The binder covered a largely helical surface of succinate dehydrogenase from Alphaproteobacteria, where basic side chains lay among hydrophobic ones beside a short loop. The binder was an antibody Fv, numbered here sequentially along each chain. All structures and binding changes came from computational modelling, not from measurement.

Target sequence: MLRVPLLLLALMAVSACDPAELVDNALKRTAYSVVFPVVNIDMPADPARKATNCILDTSSEAELRLLARDVGVEAGTATKATIRSIAVRPAAQACFAANGVPPLVGG

Starting Fv sequence: VH: EVQLVQSGAEVKKPGESLKISCKGSGYTSSFFGVGWVRQMPGKGLEWMGIIIPLLGVIRYSPSFQGQVTISADKSITTAYLQWSSLKASDTAMYYCARLELSNGREYWGQGTLVTVSS VL: DIVMTQTPLSSPVTLGQPASISCRSSQSLLFNDRFTFLSWLQQRPGQPPRLLIYDVSNRFSGVPDRFSGSGAGTDFTLKISRVEAEDVGVYYCMQTLQLPYTFGGGTKVEIK

Structure prediction before any mutation:
Amino acid sequence: MLRVPLLLLALMAVSACDPAELVDNALKRTAYSVVFPVVNIDMPADPARKATNCILDTSSEAELRLLARDVGVEAGTATKATIRSIAVRPAAQACFAANGVPPLVGG
Amino acid sequence: EVQLVQSGAEVKKPGESLKISCKGSGYTSSFFGVGWVRQMPGKGLEWMGIIIPLLGVIRYSPSFQGQVTISADKSITTAYLQWSSLKASDTAMYYCARLELSNGREYWGQGTLVTVSS
Amino acid sequence: DIVMTQTPLSSPVTLGQPASISCRSSQSLLFNDRFTFLSWLQQRPGQPPRLLIYDVSNRFSGVPDRFSGSGAGTDFTLKISRVEAEDVGVYYCMQTLQLPYTFGGGTKVEIK
Repeated sequence: MLRVPLLLLALMAVSACDPAELVDNALKRTAYSVVFPVVNIDMPADPARKATNCILDTSSEAELRLLARDVGVEAGTATKATIRSIAVRPAAQACFAANGVPPLVGG
Repeated sequence: EVQLVQSGAEVKKPGESLKISCKGSGYTSSFFGVGWVRQMPGKGLEWMGIIIPLLGVIRYSPSFQGQVTISADKSITTAYLQWSSLKASDTAMYYCARLELSNGREYWGQGTLVTVSS
Repeated sequence: DIVMTQTPLSSPVTLGQPASISCRSSQSLLFNDRFTFLSWLQQRPGQPPRLLIYDVSNRFSGVPDRFSGSGAGTDFTLKISRVEAEDVGVYYCMQTLQLPYTFGGGTKVEIK
């Protein structure tokens, strides 16, 4: 069952207090800046944002760290492969569908 | 409670090297990274770069890439900004900023004035 | 790089009157459909910058409630409801969505 990350829950949590949540949020923020430009190459900004969020929400902490290491530079081949690997997962594709993002082509 | 203390003002000649420091006290494990910001006399703020210990990376703004070196000690309590060869155009106030893991929160050092003149 | 554009460059204000500062980003600062990485900084004369507002509208600890932030996407506003003498200084918007982080050009608030 997918966690329900409601905006209200994130705001109500005063999430600044939980160290593990702080690290996860920081990794996702950093990884977002790496993943979004890759996704936005062939996808308009609106669906690209949603696809990026889906990819990040279905990534492990280890994967978020790998994605985030390209912060501030163009994503490398290994990073692009990691993005693709996560995006084709059933969990990520279910997230795409729930958010109106087109499924991956060629899958 | 988060305090960043920078090293004192510097008066240098062109061609000299310099390393300035930004030391945190009262640090917690909530820190994301230390950025460096230049403010030229009478001008606005310019982002120079950041060291992000969580990721083991250092990233520079394009205009500062190759112009300065950002580093930190092993304990990551002190960050450094250094020049191998100063220019008169490096005359400015330099701030460090500690970015927190929490969204959008940051703390600023008091600044280090660097004056480079013949 | 995300370009941050501030207006006005200078805002002379009578004590007790409001001031309003605009900031526009060259691209959306929205992250994960939840947070917007837009901050406002205050730099008083001769002092370092300090954080006033983060995440568009959240006042940092110790910041008076006469400061308020608003906006979404690419358009943001800082308001000072009643300017006091201690509010003199330069105000910057800053984005921290994507490296390199970038600042607006600054708005000087001064008492006329």

In the starting model, the heavy chain's CDR-H2 loop met target Leu27 and the stretch from Ala68 to Val73. The light chain's CDR-L1 loop lay across target Lys28, Arg29 and Tyr32 and reached Arg49 and Asn53. Each design was built on the best one so far, called the parent sequence.

With heavy L55E, predicted binding suffered. Heavy Leu55 had rested against target Ala68, whereas the glutamate variant could not be placed reliably. A carboxylate is costly to bury against a methyl group, which may explain the loss, and leucine was kept.

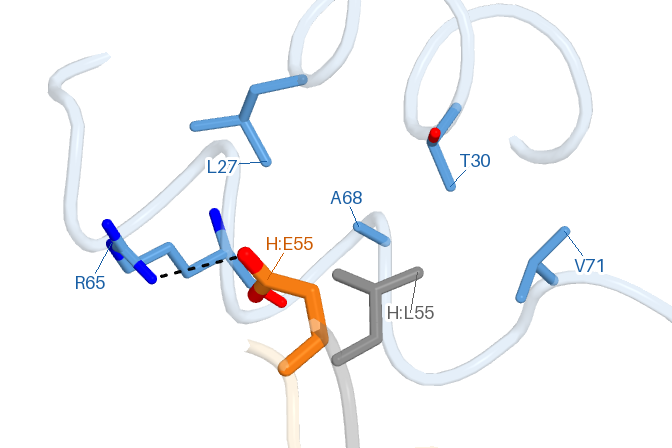
Heavy L55E near target Leu27, Arg65 and Ala68, with the old side chain gray, the new one orange and target residues blue. These views use one predicted model apiece and draw its polar contacts as dashes; some don't hold up in repeat predictions, and the text doesn't count them.

Against the target, the light N32S design was predicted to perform on par with the parent sequence. Light Asn32 had packed against target Asn53 and hydrogen-bonded to it. The shorter serine made no lasting contact, but the backbone of heavy Leu55 gained a hydrogen bond to target Arg69, perhaps in compensation. The swap was not adopted.

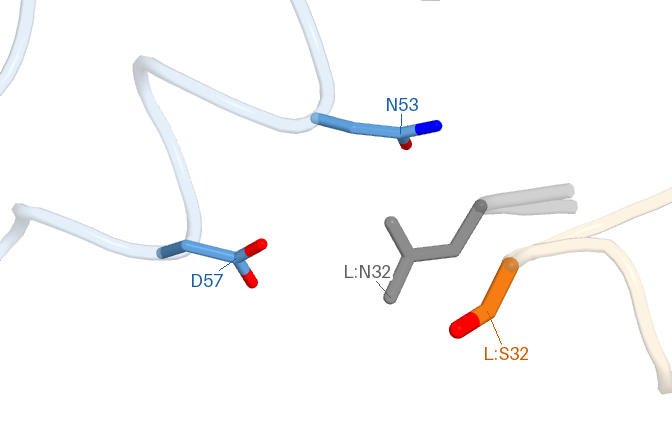
Light N32S with target Asn53 and Asp57.

Once heavy I52Y + light D33Y was introduced, the binder was expected to grip far more loosely than the parent sequence. Heavy Ile52 had grazed target Val71, and light Asp33 had formed a salt bridge with target Arg49. No dependable structure emerged for the variant. Added bulk, lost charge or both could have been responsible, and neither swap was kept.

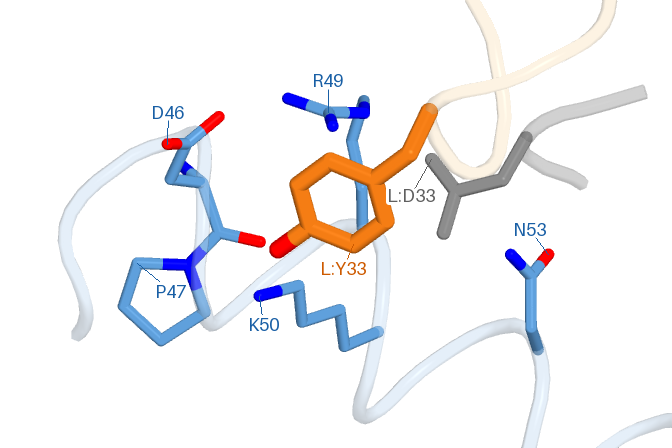
Light D33Y, overlaid on the earlier pose, with target Arg49, Lys50 and Asn53.

The heavy R59V design engaged the target less strongly in the model than the parent sequence did. Heavy Arg59 had hydrogen-bonded to the backbone of target Arg69 and Val71 while lying along Val71, Gly72 and Val73. The variant's position was uncertain, but valine has neither the reach nor the side-chain donors for such bonds. Arginine stayed.

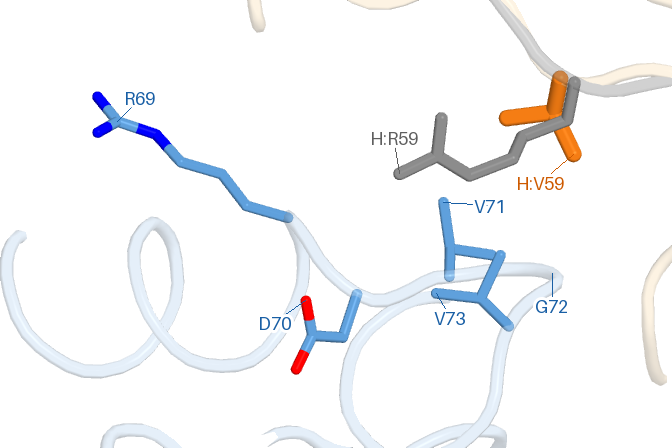
Heavy R59V, overlaid on the earlier pose, with target Arg69 through Val73.

For heavy I52F, computed binding fell sharply. Heavy Ile52 had only brushed target Val71, and the variant yielded no trustworthy binding geometry. An aromatic ring may have been too large for this site, which would also fit the earlier design containing tyrosine there. The parent sequence stood.

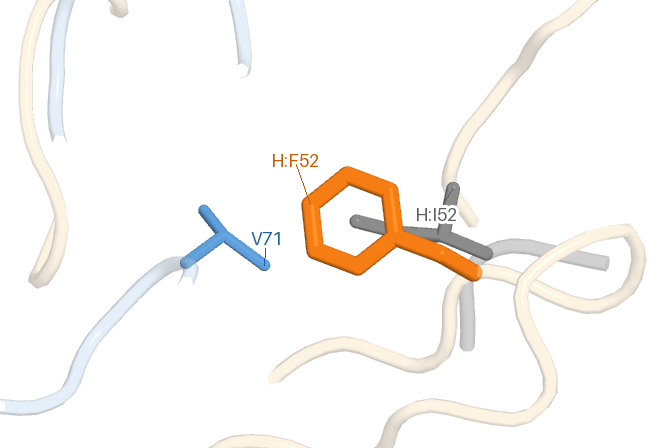
Heavy I52F beside target Val71.

The light F37D design was predicted to perform better against the target than the parent sequence. Light Phe37 had packed against target Arg29, and aspartate replaced that contact with a salt bridge to the same residue. Heavy Val57 also came to rest on target Arg69. Charge pairing on this basic surface plausibly drove the gain, and the design became the parent sequence.

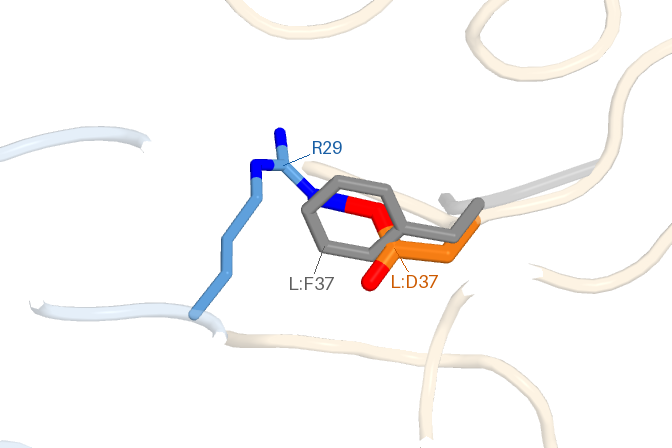
Light F37D beside target Arg29.

After heavy S102L, the modelled grip was far looser than that of the parent sequence. Heavy Ser102, in CDR-H3, had made only glancing contact with target Leu22, and the leucine variant could not be positioned with confidence. So faint a contact did not explain so large a loss, although the loop may need a small or polar residue here. Serine was retained.

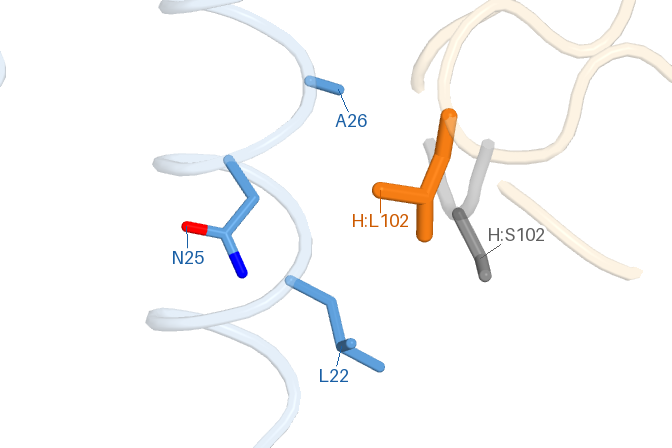
Heavy S102L with target Leu22, Asn25 and Ala26.

The heavy L54F + heavy L101G design was computed to engage less strongly than the parent sequence. Heavy Leu54, which by then lay against target Arg65, gave way to a phenylalanine on target Val23 and Leu27. The backbone hydrogen bond at heavy position 101 moved from target Ala26 to Arg29, and heavy Val57 lost its contact with target Arg69. The ring may have displaced CDR-H2, or glycine may have loosened CDR-H3. Both swaps were discarded.

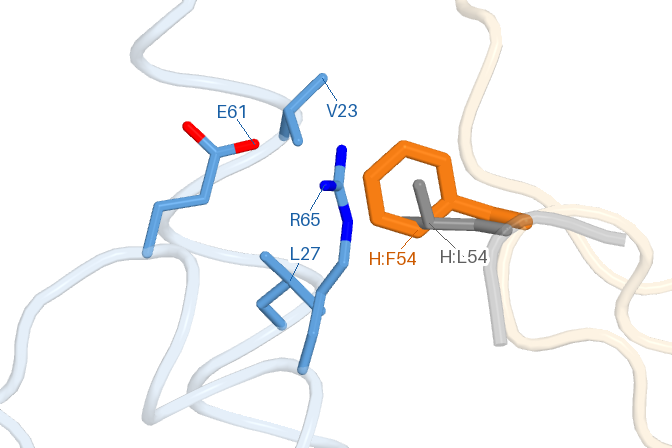
Heavy L54F with target Val23, Leu27, Glu61 and Arg65.

In the case of heavy I52V, predicted binding declined. The marginal contact between heavy Ile52 and target Val71 gave way to no steady contact. Since both smaller and larger replacements had fared poorly, isoleucine appeared to fit closely, perhaps supporting the neighbouring loop, and it was kept.

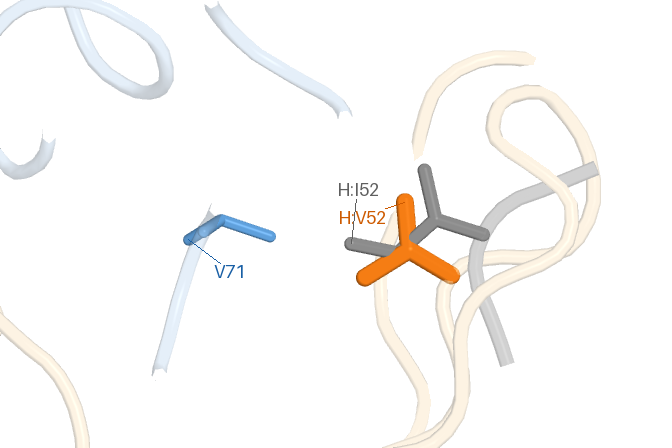
Heavy I52V beside target Val71.

Against the target, light D33N + light D37F performed worse in the model than the parent sequence. Light Asp33 had only skimmed target Lys50 and Asn53 in that parent, and asparagine held no contact. Light Phe37 traded the salt bridge with target Arg29 for packing. The binder also shifted, separating light Leu30 from target Arg49 and light Leu97 from target Tyr32. Removing two negative charges near a basic surface may have been the cause, and the pair was dropped.

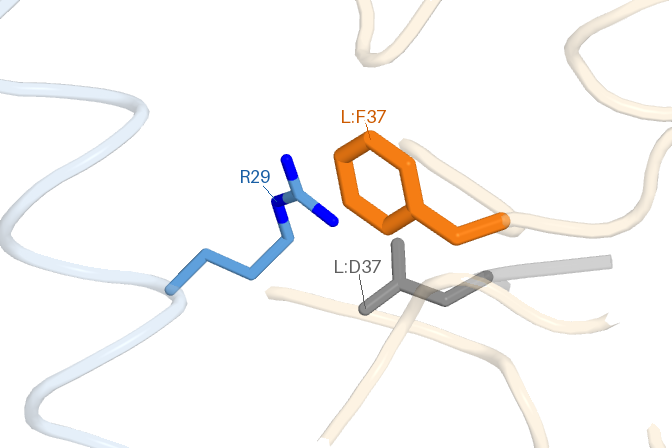
Light D37F beside target Arg29.

Once heavy F32G was made, the binder was predicted to hold the target more loosely than the parent sequence did. Heavy Phe32, in CDR-H1, had covered target Ala26 and Thr30, one helical turn apart. Glycine offered nothing in their place, so lost packing was the likely cost. Phenylalanine remained.

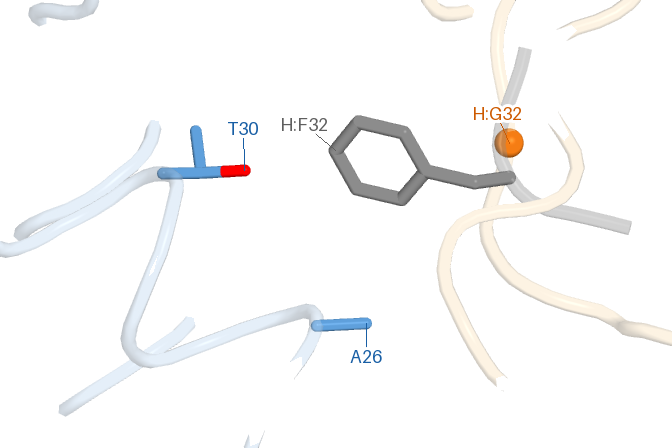
Heavy F32G with target Ala26 and Thr30.

The heavy R59K + light L97V design was expected to engage far less strongly than the parent sequence. Heavy Arg59 had bonded to the backbone of target Arg69 and Val71, and light Leu97 had leaned on target Tyr32. The variant had no reliable placement, and this result alone could not separate the swaps. Neither was carried forward.

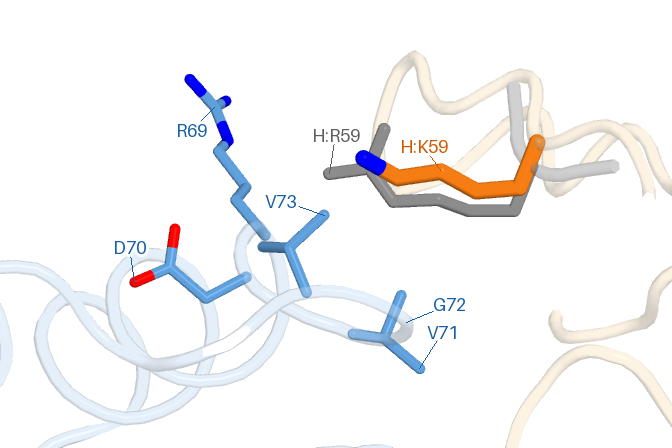
Heavy R59K with target Arg69 through Val73.

With light L97V alone, computed binding was essentially unaffected. Valine gave up the packing on target Tyr32 and just reached Ser33. Elsewhere, hydrogen bonds joined the heavy Ser102 backbone to target Arg29 and light Asn32 to target Asn53, while light Asp33 formed a salt bridge with target Arg49. The swap was not adopted, but it implicated heavy R59K in the preceding loss. Lysine preserves the charge, yet probably could not reproduce arginine's spread of hydrogen bonds.

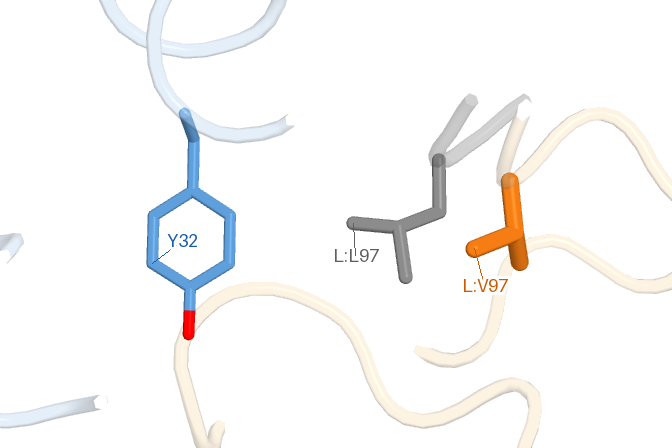
Light L97V beside target Tyr32.

The heavy R105E design was modelled as performing about as well as the parent sequence. Neither arginine nor glutamate at this CDR-H3 position touched the target consistently, which probably explained why a charge reversal was tolerated. The parent sequence was unchanged.

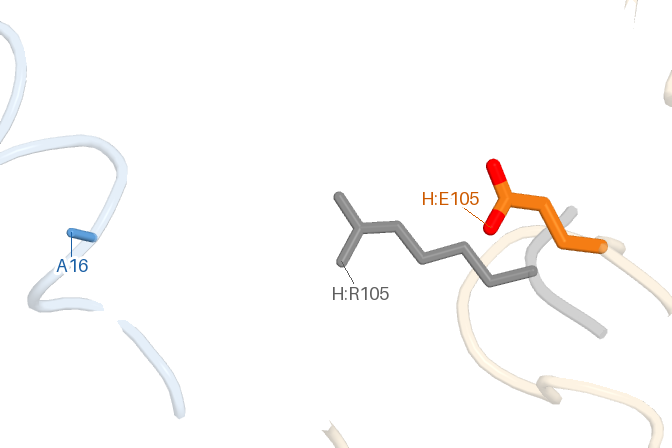
Heavy R105E with target Ala16.

After light F31A, the binder was predicted to grip more tightly than the parent sequence. Light Phe31 had packed against target Lys28, Arg29 and Tyr32, with a backbone hydrogen bond to Tyr32. Alanine kept only the Tyr32 packing, and light Arg34 moved near the like-charged target Lys28. These contacts did not explain the gain, though removing the ring may have relieved crowding. This design became the parent sequence, retaining light Asp37.

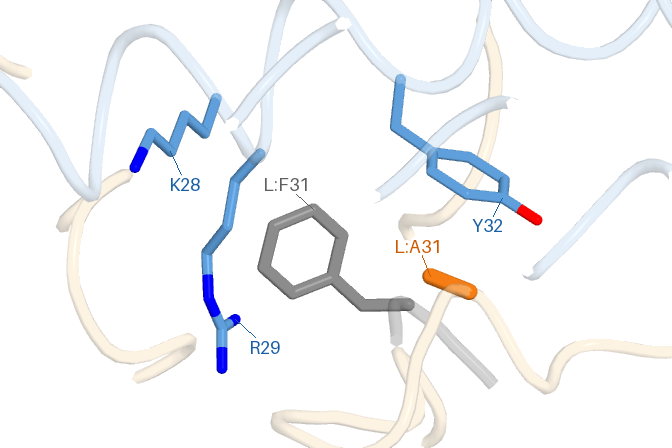
Light F31A with target Lys28, Arg29 and Tyr32.

The light A31L + light R34L design engaged the target far less strongly in the model than the parent sequence did. Light Leu31 touched target Arg29 as well as Tyr32. Replacing light Arg34 removed its close approach to target Lys28, but also its salt bridge with target Asp57. Light Asn32 gained packing on target Tyr32 as light Leu97 lost it, and heavy Leu54 and Leu101 gained contacts with target Arg65 and Arg29, respectively. Renewed bulk or the broken salt bridge may have outweighed these additions, and both swaps were rejected.

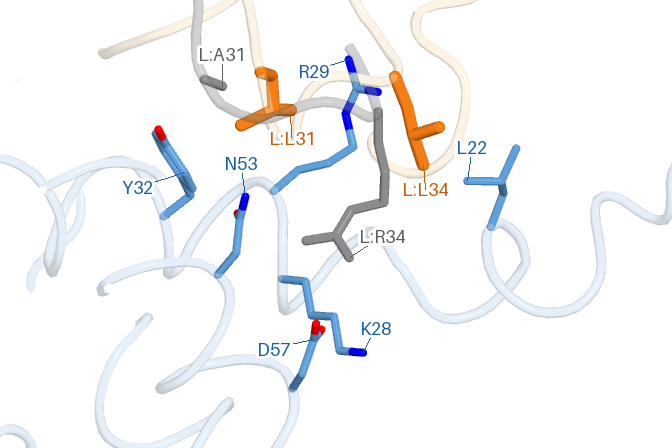
Light A31L + light R34L with target Lys28, Arg29, Tyr32 and Asp57.

For heavy L99Q + light D37F, predicted binding improved. Heavy position 99 made no steady target contact before or after. Light Phe37 gave up the salt bridge and packed against both target Arg29 and Tyr32. Heavy Phe32 gained packing on target Thr30, as did light Phe35 on target Lys28, and the light Ala31 backbone hydrogen-bonded to target Arg49. The small light Ala31 may have left room for the returning ring, or glutamine may have acted indirectly through CDR-H3. Neither swap could be credited alone, and both were kept.

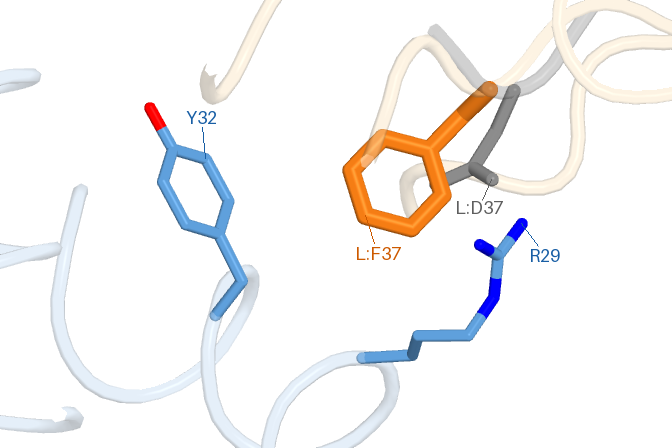
Light D37F with target Arg29 and Tyr32.

This design was the best overall, with a confidently modelled interface and far better predicted binding than the start. Because light position 37 had reverted to phenylalanine, its net change was heavy L99Q + light F31A.

Final Fv sequence: VH: EVQLVQSGAEVKKPGESLKISCKGSGYTSSFFGVGWVRQMPGKGLEWMGIIIPLLGVIRYSPSFQGQVTISADKSITTAYLQWSSLKASDTAMYYCARQELSNGREYWGQGTLVTVSS VL: DIVMTQTPLSSPVTLGQPASISCRSSQSLLANDRFTFLSWLQQRPGQPPRLLIYDVSNRFSGVPDRFSGSGAGTDFTLKISRVEAEDVGVYYCMQTLQLPYTFGGGTKVEIK

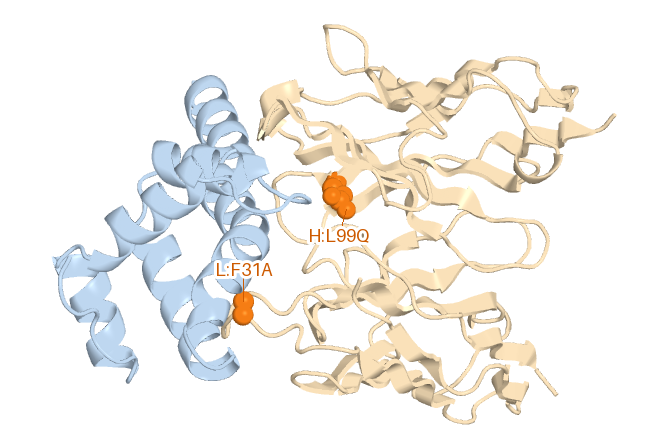
The final complex, with the target pale blue, the binder pale orange and the side chains of heavy L99Q + light F31A as orange spheres.

On the heavy chain, the predictions favored Arg59 to hydrogen-bond with the backbone of target Arg69 and Val71. Hydrophobic side chains completed that side of the interface: heavy Leu54 on target Leu27, heavy Leu55 on target Ala68 and Arg69, heavy Phe32 on target Thr30, and light Leu99 on target Val71 and Gly72.

Around target Lys28, Arg29 and Tyr32, they favored a small residue at light position 31, accompanied in the best model by aromatic packing from light Phe35 and Phe37. Aspartate at light position 37 had been preferred in the starting background, so that choice appeared to depend on its neighbours. In the best model, which also carried heavy Gln99, target Arg29 found its salt bridge in light Asp55 and a hydrogen bond in heavy Asn103.

The predictions disfavored resizing heavy Ile52, placing an acid at heavy position 55, replacing heavy Arg59, removing the ring of heavy Phe32 and putting leucine at heavy position 102. Paired swaps that removed charges from CDR-L1 also fared poorly, whereas light positions 32 and 97 and heavy position 105 tolerated the single swaps tried. Fit appeared to matter more than the extent of contact, since some residues that scarcely met the target proved sensitive, while trimming one well-packed ring improved predicted binding.